# Minibinder substitutions against a DUF551 protein

The target is a DUF551 domain-containing protein from Enterobacteriaceae.

Target sequence: MINRTKLEHILEYARQQRRFGQHCKIPPGDMVEIVEIAMRKAGNYPVTPDGWISCSERIPAQDDWILIYSKHGEYMAGQVQGEYVELSDGTLSWLGNALYWMPLPEPPQEVNRG

Starting binder: SDAADEAFIERLIAFLRRLIRALGLDEDEFEAIAEAFPAAYRRASRRQRRRVRKDFLQRVVDFLQESRRRRRRRSQ

Folding the sequences together gives this model.
């Protein structure tokens, strides 16, 4: 993930290039990340509050309770089971459709321990 | 334990409230949705608590989805 220092350097470089009428040479990976950040800020969906995890960086663990934002722009919540998330209505949704997820607070153990 | 259950209820509602706030959605509507969850969870047997959580989460997800649909209609 691009950190603040790297973003500041890219911005300074881009301003210099603009001042002199030059094209910017920015590595494609950095460019993709910058555009993705900007698209998230410009759109109300997907809105990415703090704590969203990209499925491309880390997939959720088995049995986790999670909230998902999907490739189709839909929110879903449920428990991870295999390659799927079991939704509240019992429907299974393929995890491969998830763009972002976040862990929900864990319930207490359901066996007789507090 | 009762303490663990209360902590979970508080953490879940607080988590969802922060999400609703971050998304700029109607917090009063969320509070109305969340109002019944603590009592329902406390009344539920241990076997039924999974369903109570799932029903509550589904209502919150429905709220999130309806809010997205309203915005889509305005954007078109």
């Amino acid at each position: 993930m691009i950190n603040r220092t790297k973003l500041e350097h890219i911005l300074e470089y881009a301003r210099q290039q603009r001042r002199f009428g030059q094209h910017c040479k920015i590595p494609p990976g950095d460019m993709v990340e910058i555009v993705e950040i900007a698209m998230r800020k410009a759109g109300n969906y997907p809105v990415t509050p703090d704590g969203w995890i990209s499925c491309s960086e880390r997939i959720p663990a088995q049995d986790d309770w999670i909230l998902i934002y999907s490739k189709h722009g839909e929110y879903m919540a449920g428990q991870v089971q295999g390659e799927y998330v079991e939704l509240s209505d019992g429907t299974l949704s393929w995890l491969g459709n998830a763009l972002y997820w976040m862990p929900l607070p864990e319930p207490p153990q359901e066996v007789n321990r507090g | 334990s009762d303490a663990a259950d209360e902590a979970f209820i508080e953490r879940l509602i607080a988590f969802l409230r922060r999400l609703i706030r971050a998304l700029g959605l109607d917090e009063d509507e969320f509070e109305a949705i969340a109002e019944a969850f603590p009592a329902a969870y406390r009344r539920a047997s241990r076997r039924q608590r999974r369903r109570v959580r799932k029903d509550f989460l589904q209502r919150v997800v429905d709220f999130l989805q309806e809010s997205r649909r309203r915005r889509r209609r305005r954007s078109q």

All structures and binding outcomes here are computed predictions, not measurements.

## Around the target's proline-rich loop and Y75

What happens with Y to Q at position 41, in the binder's helix 2?

Result: Computed binding falls sharply from that of the starting design, which remains the incumbent (the best design so far). Y41 only grazes target P107, yet the mutant has no reliable bound model. So faint a contact cannot explain this; the ring may help support the binder's fold.

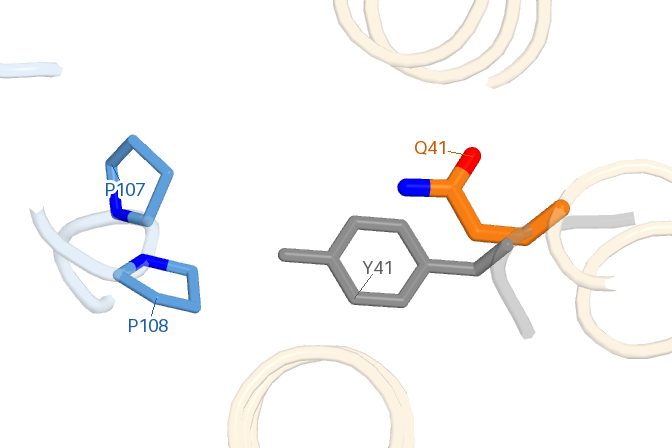
Y to Q at position 41 near target P107 and P108, with the old side chain gray, the new one orange and target residues blue. Only one of the repeated predictions is pictured each time, with dashes for its possible hydrogen bonds; the description keeps to bonds found in a majority of the models.

How does R to M at position 68, late in helix 3, compare?

Result: Computed binding is about level, and the incumbent stays. Arginine rests on target G73 and hydrogen-bonds to its backbone, while methionine leans on target Y75. One contact may offset the other.

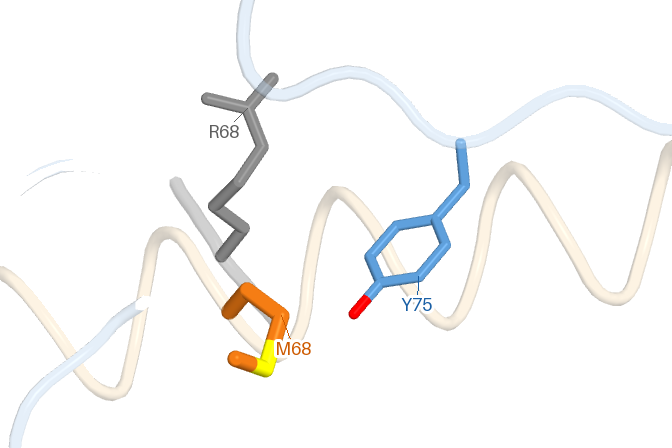
R to M at position 68, overlaid, beside target Y75.

What does F to L at position 8, in helix 1, do?

Result: The mutant is a far poorer predicted binder. F8 lies against target P105, E106 and P107, and with leucine no dependable pose emerges. Aromatic faces pair well with proline rings, which may be what leucine lacks.

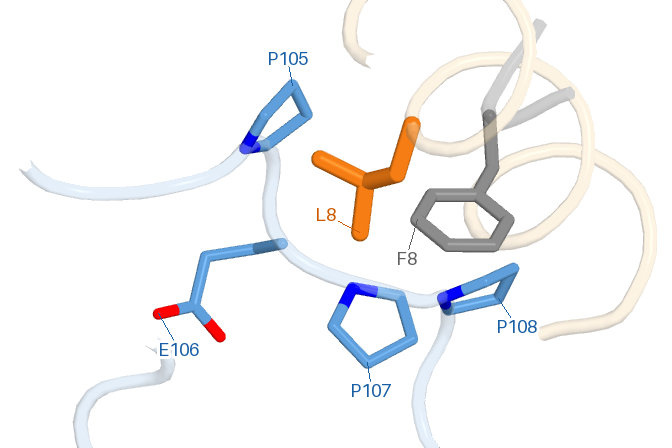
F to L at position 8, overlaid, with target P105 through P108.

And S to L at position 67, in helix 3?

Result: Computed binding goes down steeply. The serine has no lasting contact with the target, and the mutant cannot be placed with confidence, so the contacts offer no explanation.

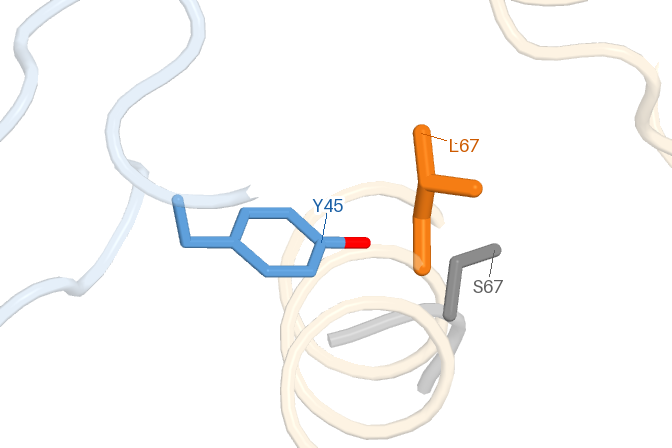
S to L at position 67, overlaid, near target Y45.

What about L to F at position 64, on the same helix?

Result: This is a much poorer predicted binder. The leucine sits against target Y75, whereas phenylalanine leaves the pose uncertain. A broad, rigid ring may fit this spot less well.

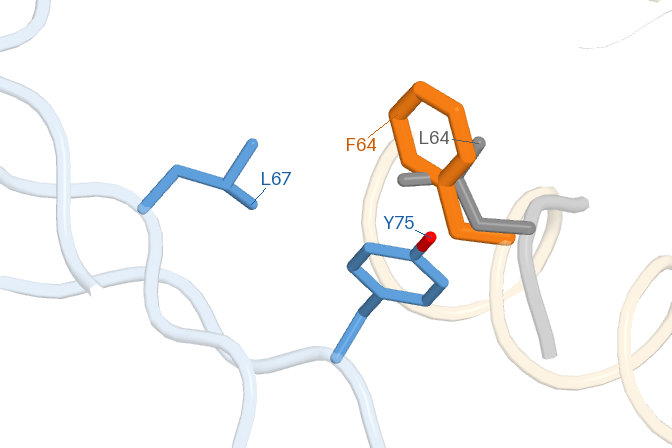
L to F at position 64, overlaid, with target L67 and Y75.

## Target loops and the strands at W65 and G73

What follows from A to Q at position 22, in helix 1?

Result: Computed binding hardly moves, so the substitution is not kept. Alanine brushes target P49 and glutamine brushes target D50, suggesting a peripheral position that contributes little either way.

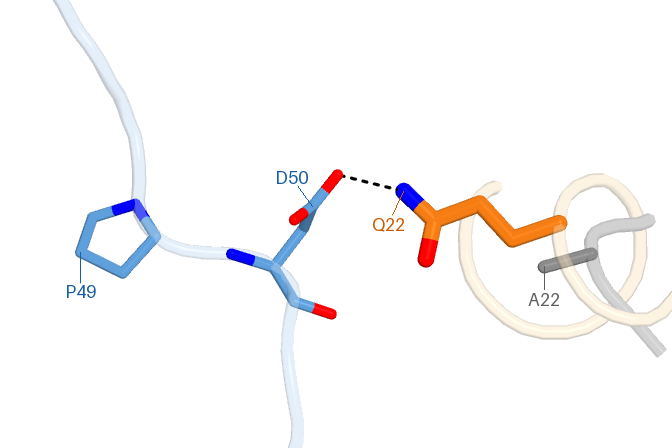
A to Q at position 22, near target P49 and D50.

How does R to K at position 53, in helix 3, fare?

Result: Computed binding drops a long way. R53 lies against target W65 and P107 and forms a salt bridge with target E110. Lysine keeps the charge but gives no trustworthy pose, so arginine's flat end group may matter more than charge alone.

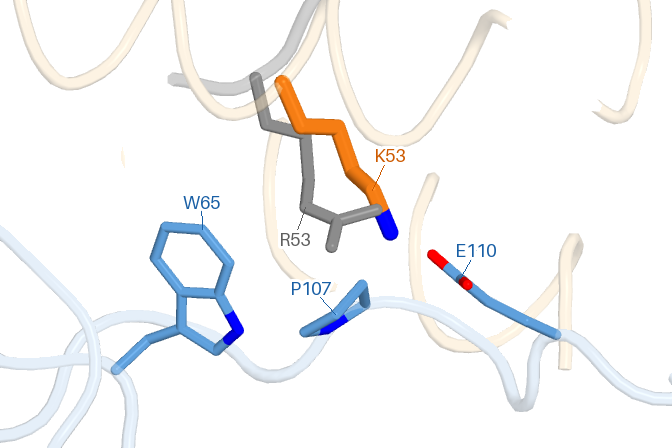
R to K at position 53, overlaid, with target W65, P107 and E110.

What is the effect of F to V at position 8?

Result: Valine makes a far poorer predicted binder. No convincing complex is modelled, and this short side chain probably cannot cover target P105 through P107 as the ring does.

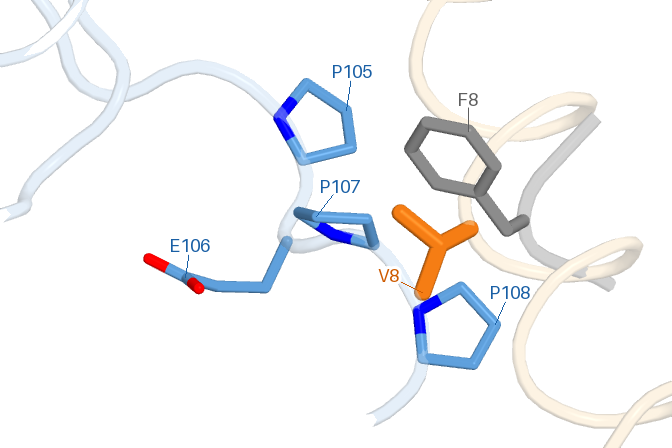
F to V at position 8, overlaid, against target P105 through P108.

And R to Y at position 68?

Result: Computed binding goes down heavily, and the starting design is still the incumbent. Arginine's contacts with target G73 give way to an unresolved pose. Since methionine is tolerated without that hydrogen bond, tyrosine's stiff bulk is the likelier problem.

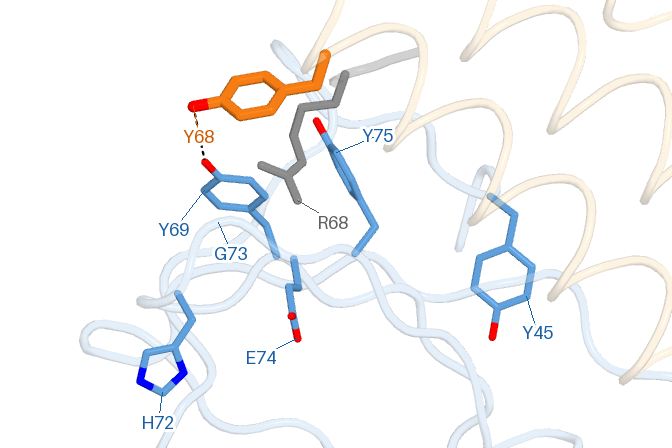
R to Y at position 68, near target G73, E74 and Y75.

## Helix 1 against target P105

What does F to V at position 15 bring?

Result: Computed binding goes up, and this mutant becomes the incumbent. Phenylalanine touches target M102, L104 and P105, while valine touches only P105. The lost contacts do not explain a gain, though a smaller side chain may let the helix settle more comfortably.

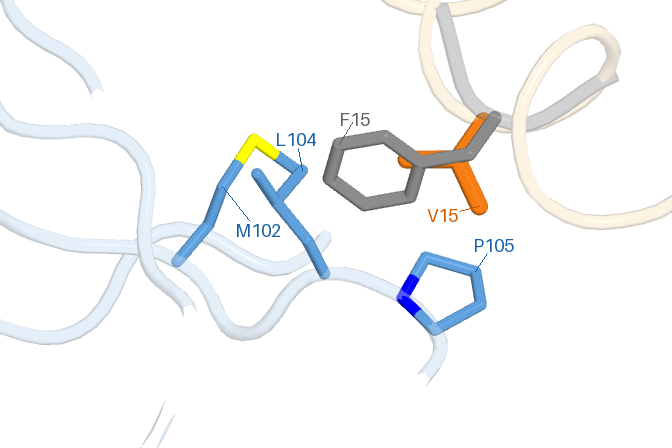
F to V at position 15, overlaid, with target M102, L104 and P105.

With V15 in place, how does F to V at position 8 fare?

Result: It is again a far poorer predicted binder. In the incumbent, F8 spans target P105 through P108, and valine yields no credible pose. Shrinking a phenylalanine evidently has different effects at different points along this helix.

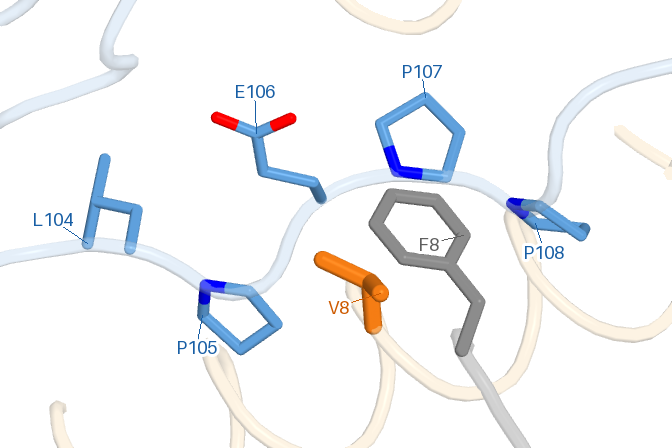
F to V at position 8, overlaid, with target L104 through P108.

## The two ends of helix 3

What happens with R to T at position 46, early in helix 3?

Result: Computed binding is essentially unchanged, and the incumbent holds. Arginine rests on target E110, which threonine only skims, while binder L12 picks up target L104. The contact with E110 seems to count for little.

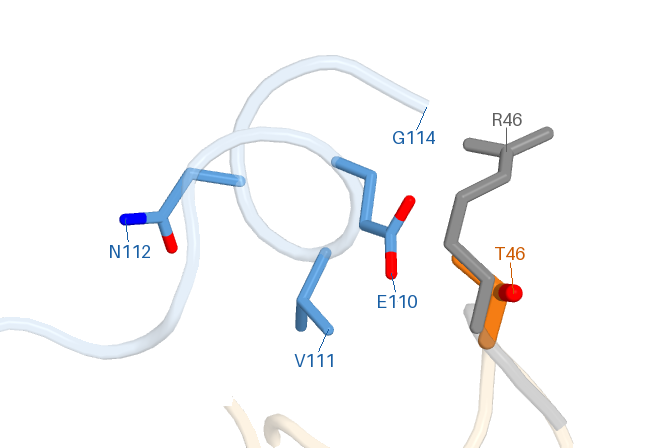
R to T at position 46, near target E110 and N112.

What about Q to W at position 65?

Result: Computed binding goes down. The binder's glutamine lies against target E74 and Y75 and hydrogen-bonds to the backbone of Y75. Tryptophan keeps only the contact with E74, probably leaving that backbone without its polar partner.

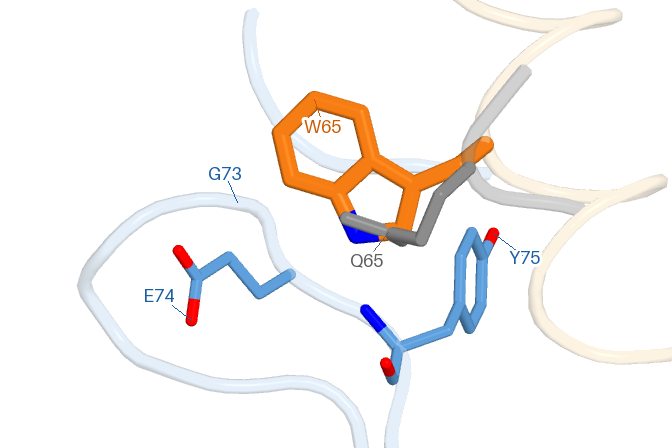
Q to W at position 65, with target G73, E74 and Y75.

And Q to N at position 65?

Result: The mutant is a better predicted binder and takes over as incumbent, carrying V15 and N65. Asparagine preserves both the packing and the backbone hydrogen bond with target Y75, and now hydrogen-bonds to target E74. Binder R68 also gains a salt bridge with E74. The shorter amide appears well spaced for this strand.

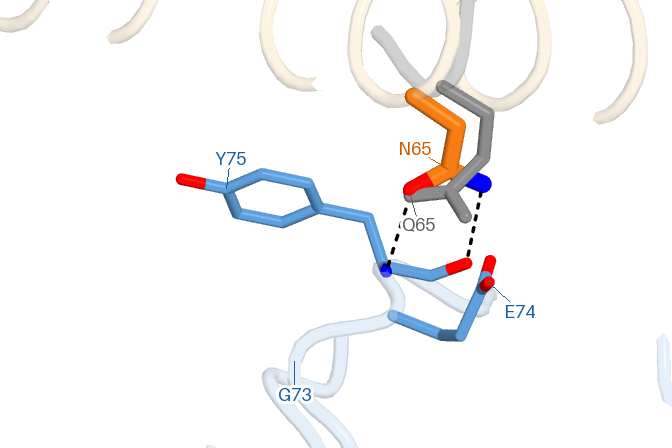
Q to N at position 65, with target G73, E74 and Y75.

## Helices 1 and 3 along the target's loop and strands

How does F to L at position 8 compare with this incumbent?

Result: Computed binding goes down. Leucine reaches the same target residues, P105 through P108, but helix 3 shifts its contacts. Binder K54 gains a hydrogen bond to the backbone of target L87, while binder L57 loses target A77 and binder Q58 loses its bond to the backbone of target D89. The ring may help seat the whole binder.

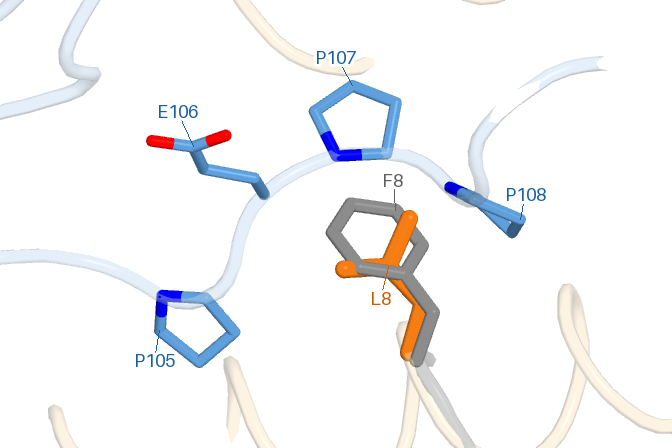
F to L at position 8, against target P105 through P108.

What does R to H at position 46 do?

Result: It is neither a better nor a poorer predicted binder, and is not kept. Arginine now makes only glancing contact with target E110 and N112, and histidine settles on target Q109. As with threonine, this position looks permissive.

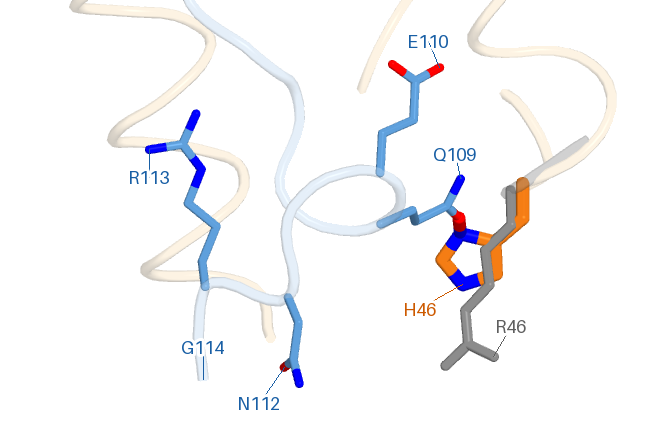
R to H at position 46, near target Q109, E110 and N112.

What follows from K to P at position 54, within helix 3?

Result: The mutant is a poorer predicted binder. Proline still meets target W65 and S88 but lacks lysine's salt bridge with target E86. Binder R50 also loses its contacts with target W65, Q79 and E86, although binder N65 gains packing against target E74. Proline has no backbone NH and may distort the helix, which would account for the wider loss.

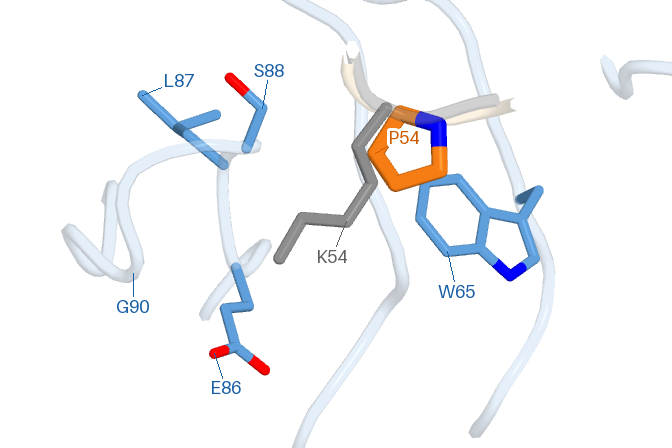
K to P at position 54, with target W65, E86 and S88.

How about L to Y at position 64?

Result: Computed binding declines. Both side chains touch target L67 and Y75, but the surroundings rearrange. Binder L19 and L23 gain contact with target Y75, and L23 with target V47. Meanwhile binder Q58, V61 and R68 lose contacts with target D89, A77 and G73, respectively. As with phenylalanine, a ring may be too bulky here, nudging helix 3 out of place.

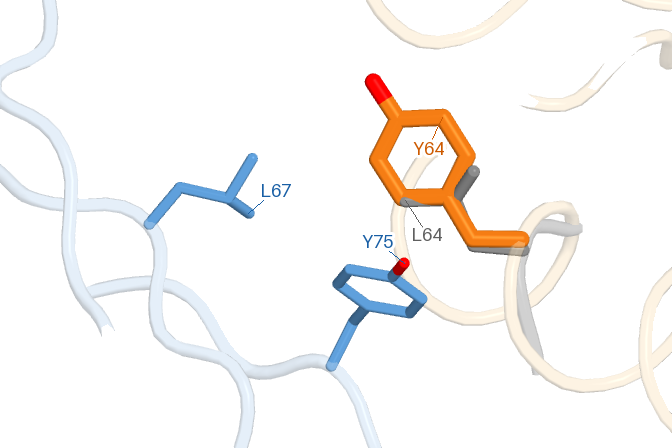
L to Y at position 64, overlaid, with target L67 and Y75.

What is the effect of R to H at position 53?

Result: Computed binding goes up, making this mutant the incumbent. Both residues lie against target W65 and P107, and arginine's earlier salt bridge with target E110 is already absent before the substitution. The contacts alone do not explain the gain. Histidine may offer a more compact flat surface for those rings, a shape that lysine lacks.

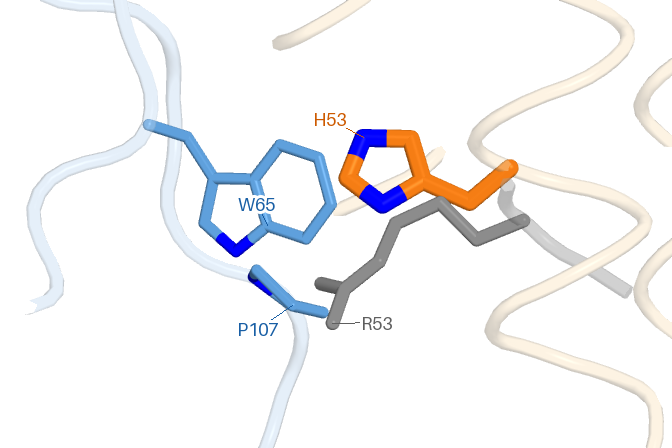
R to H at position 53, with target W65 and P107.

## The whole interface

The best design carries three substitutions: F to V at position 15, Q to N at position 65 and R to H at position 53. It is a far better predicted binder than the start, with a confidently modelled interface.

Final binder: SDAADEAFIERLIAVLRRLIRALGLDEDEFEAIAEAFPAAYRRASRRQRRRVHKDFLQRVVDFLNESRRRRRRRSQ

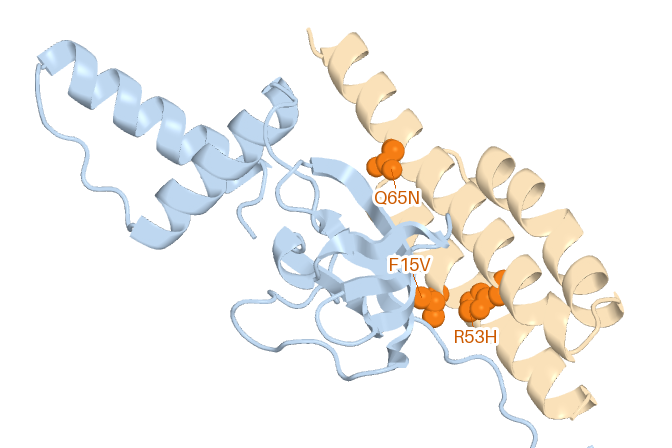
The final complex, with the target pale blue, the binder pale orange and the side chains that differ from the start as orange spheres.

On helix 1, the predictions favor an aromatic F8 over the target's P105 through P108, and a small hydrophobic V15 beside target P105. Binder L19 and L23 extend the modelled surface toward target V47, P49 and W52, though neither is tested by substitution.

On helix 3, they favor a compact, flat H53 against target W65 and P107, with binder R50 and K54 supplying positive charge to target E86. Binder L57, Q58 and V61, also untested, cover the middle of the site. Toward the far end, leucine is preferred at position 64, against target L67 and Y75, and a short amide at position 65, bonding to the Y75 backbone.

Binder positions 22 and 46 tolerate the substitutions tried, and position 68 accepts methionine. The predictions argue against leucine or valine at 8, lysine at 53, proline at 54 and aromatic side chains at 64, 65 or 68. They also favor keeping binder Y41 and S67, even though these make little or no contact with the target.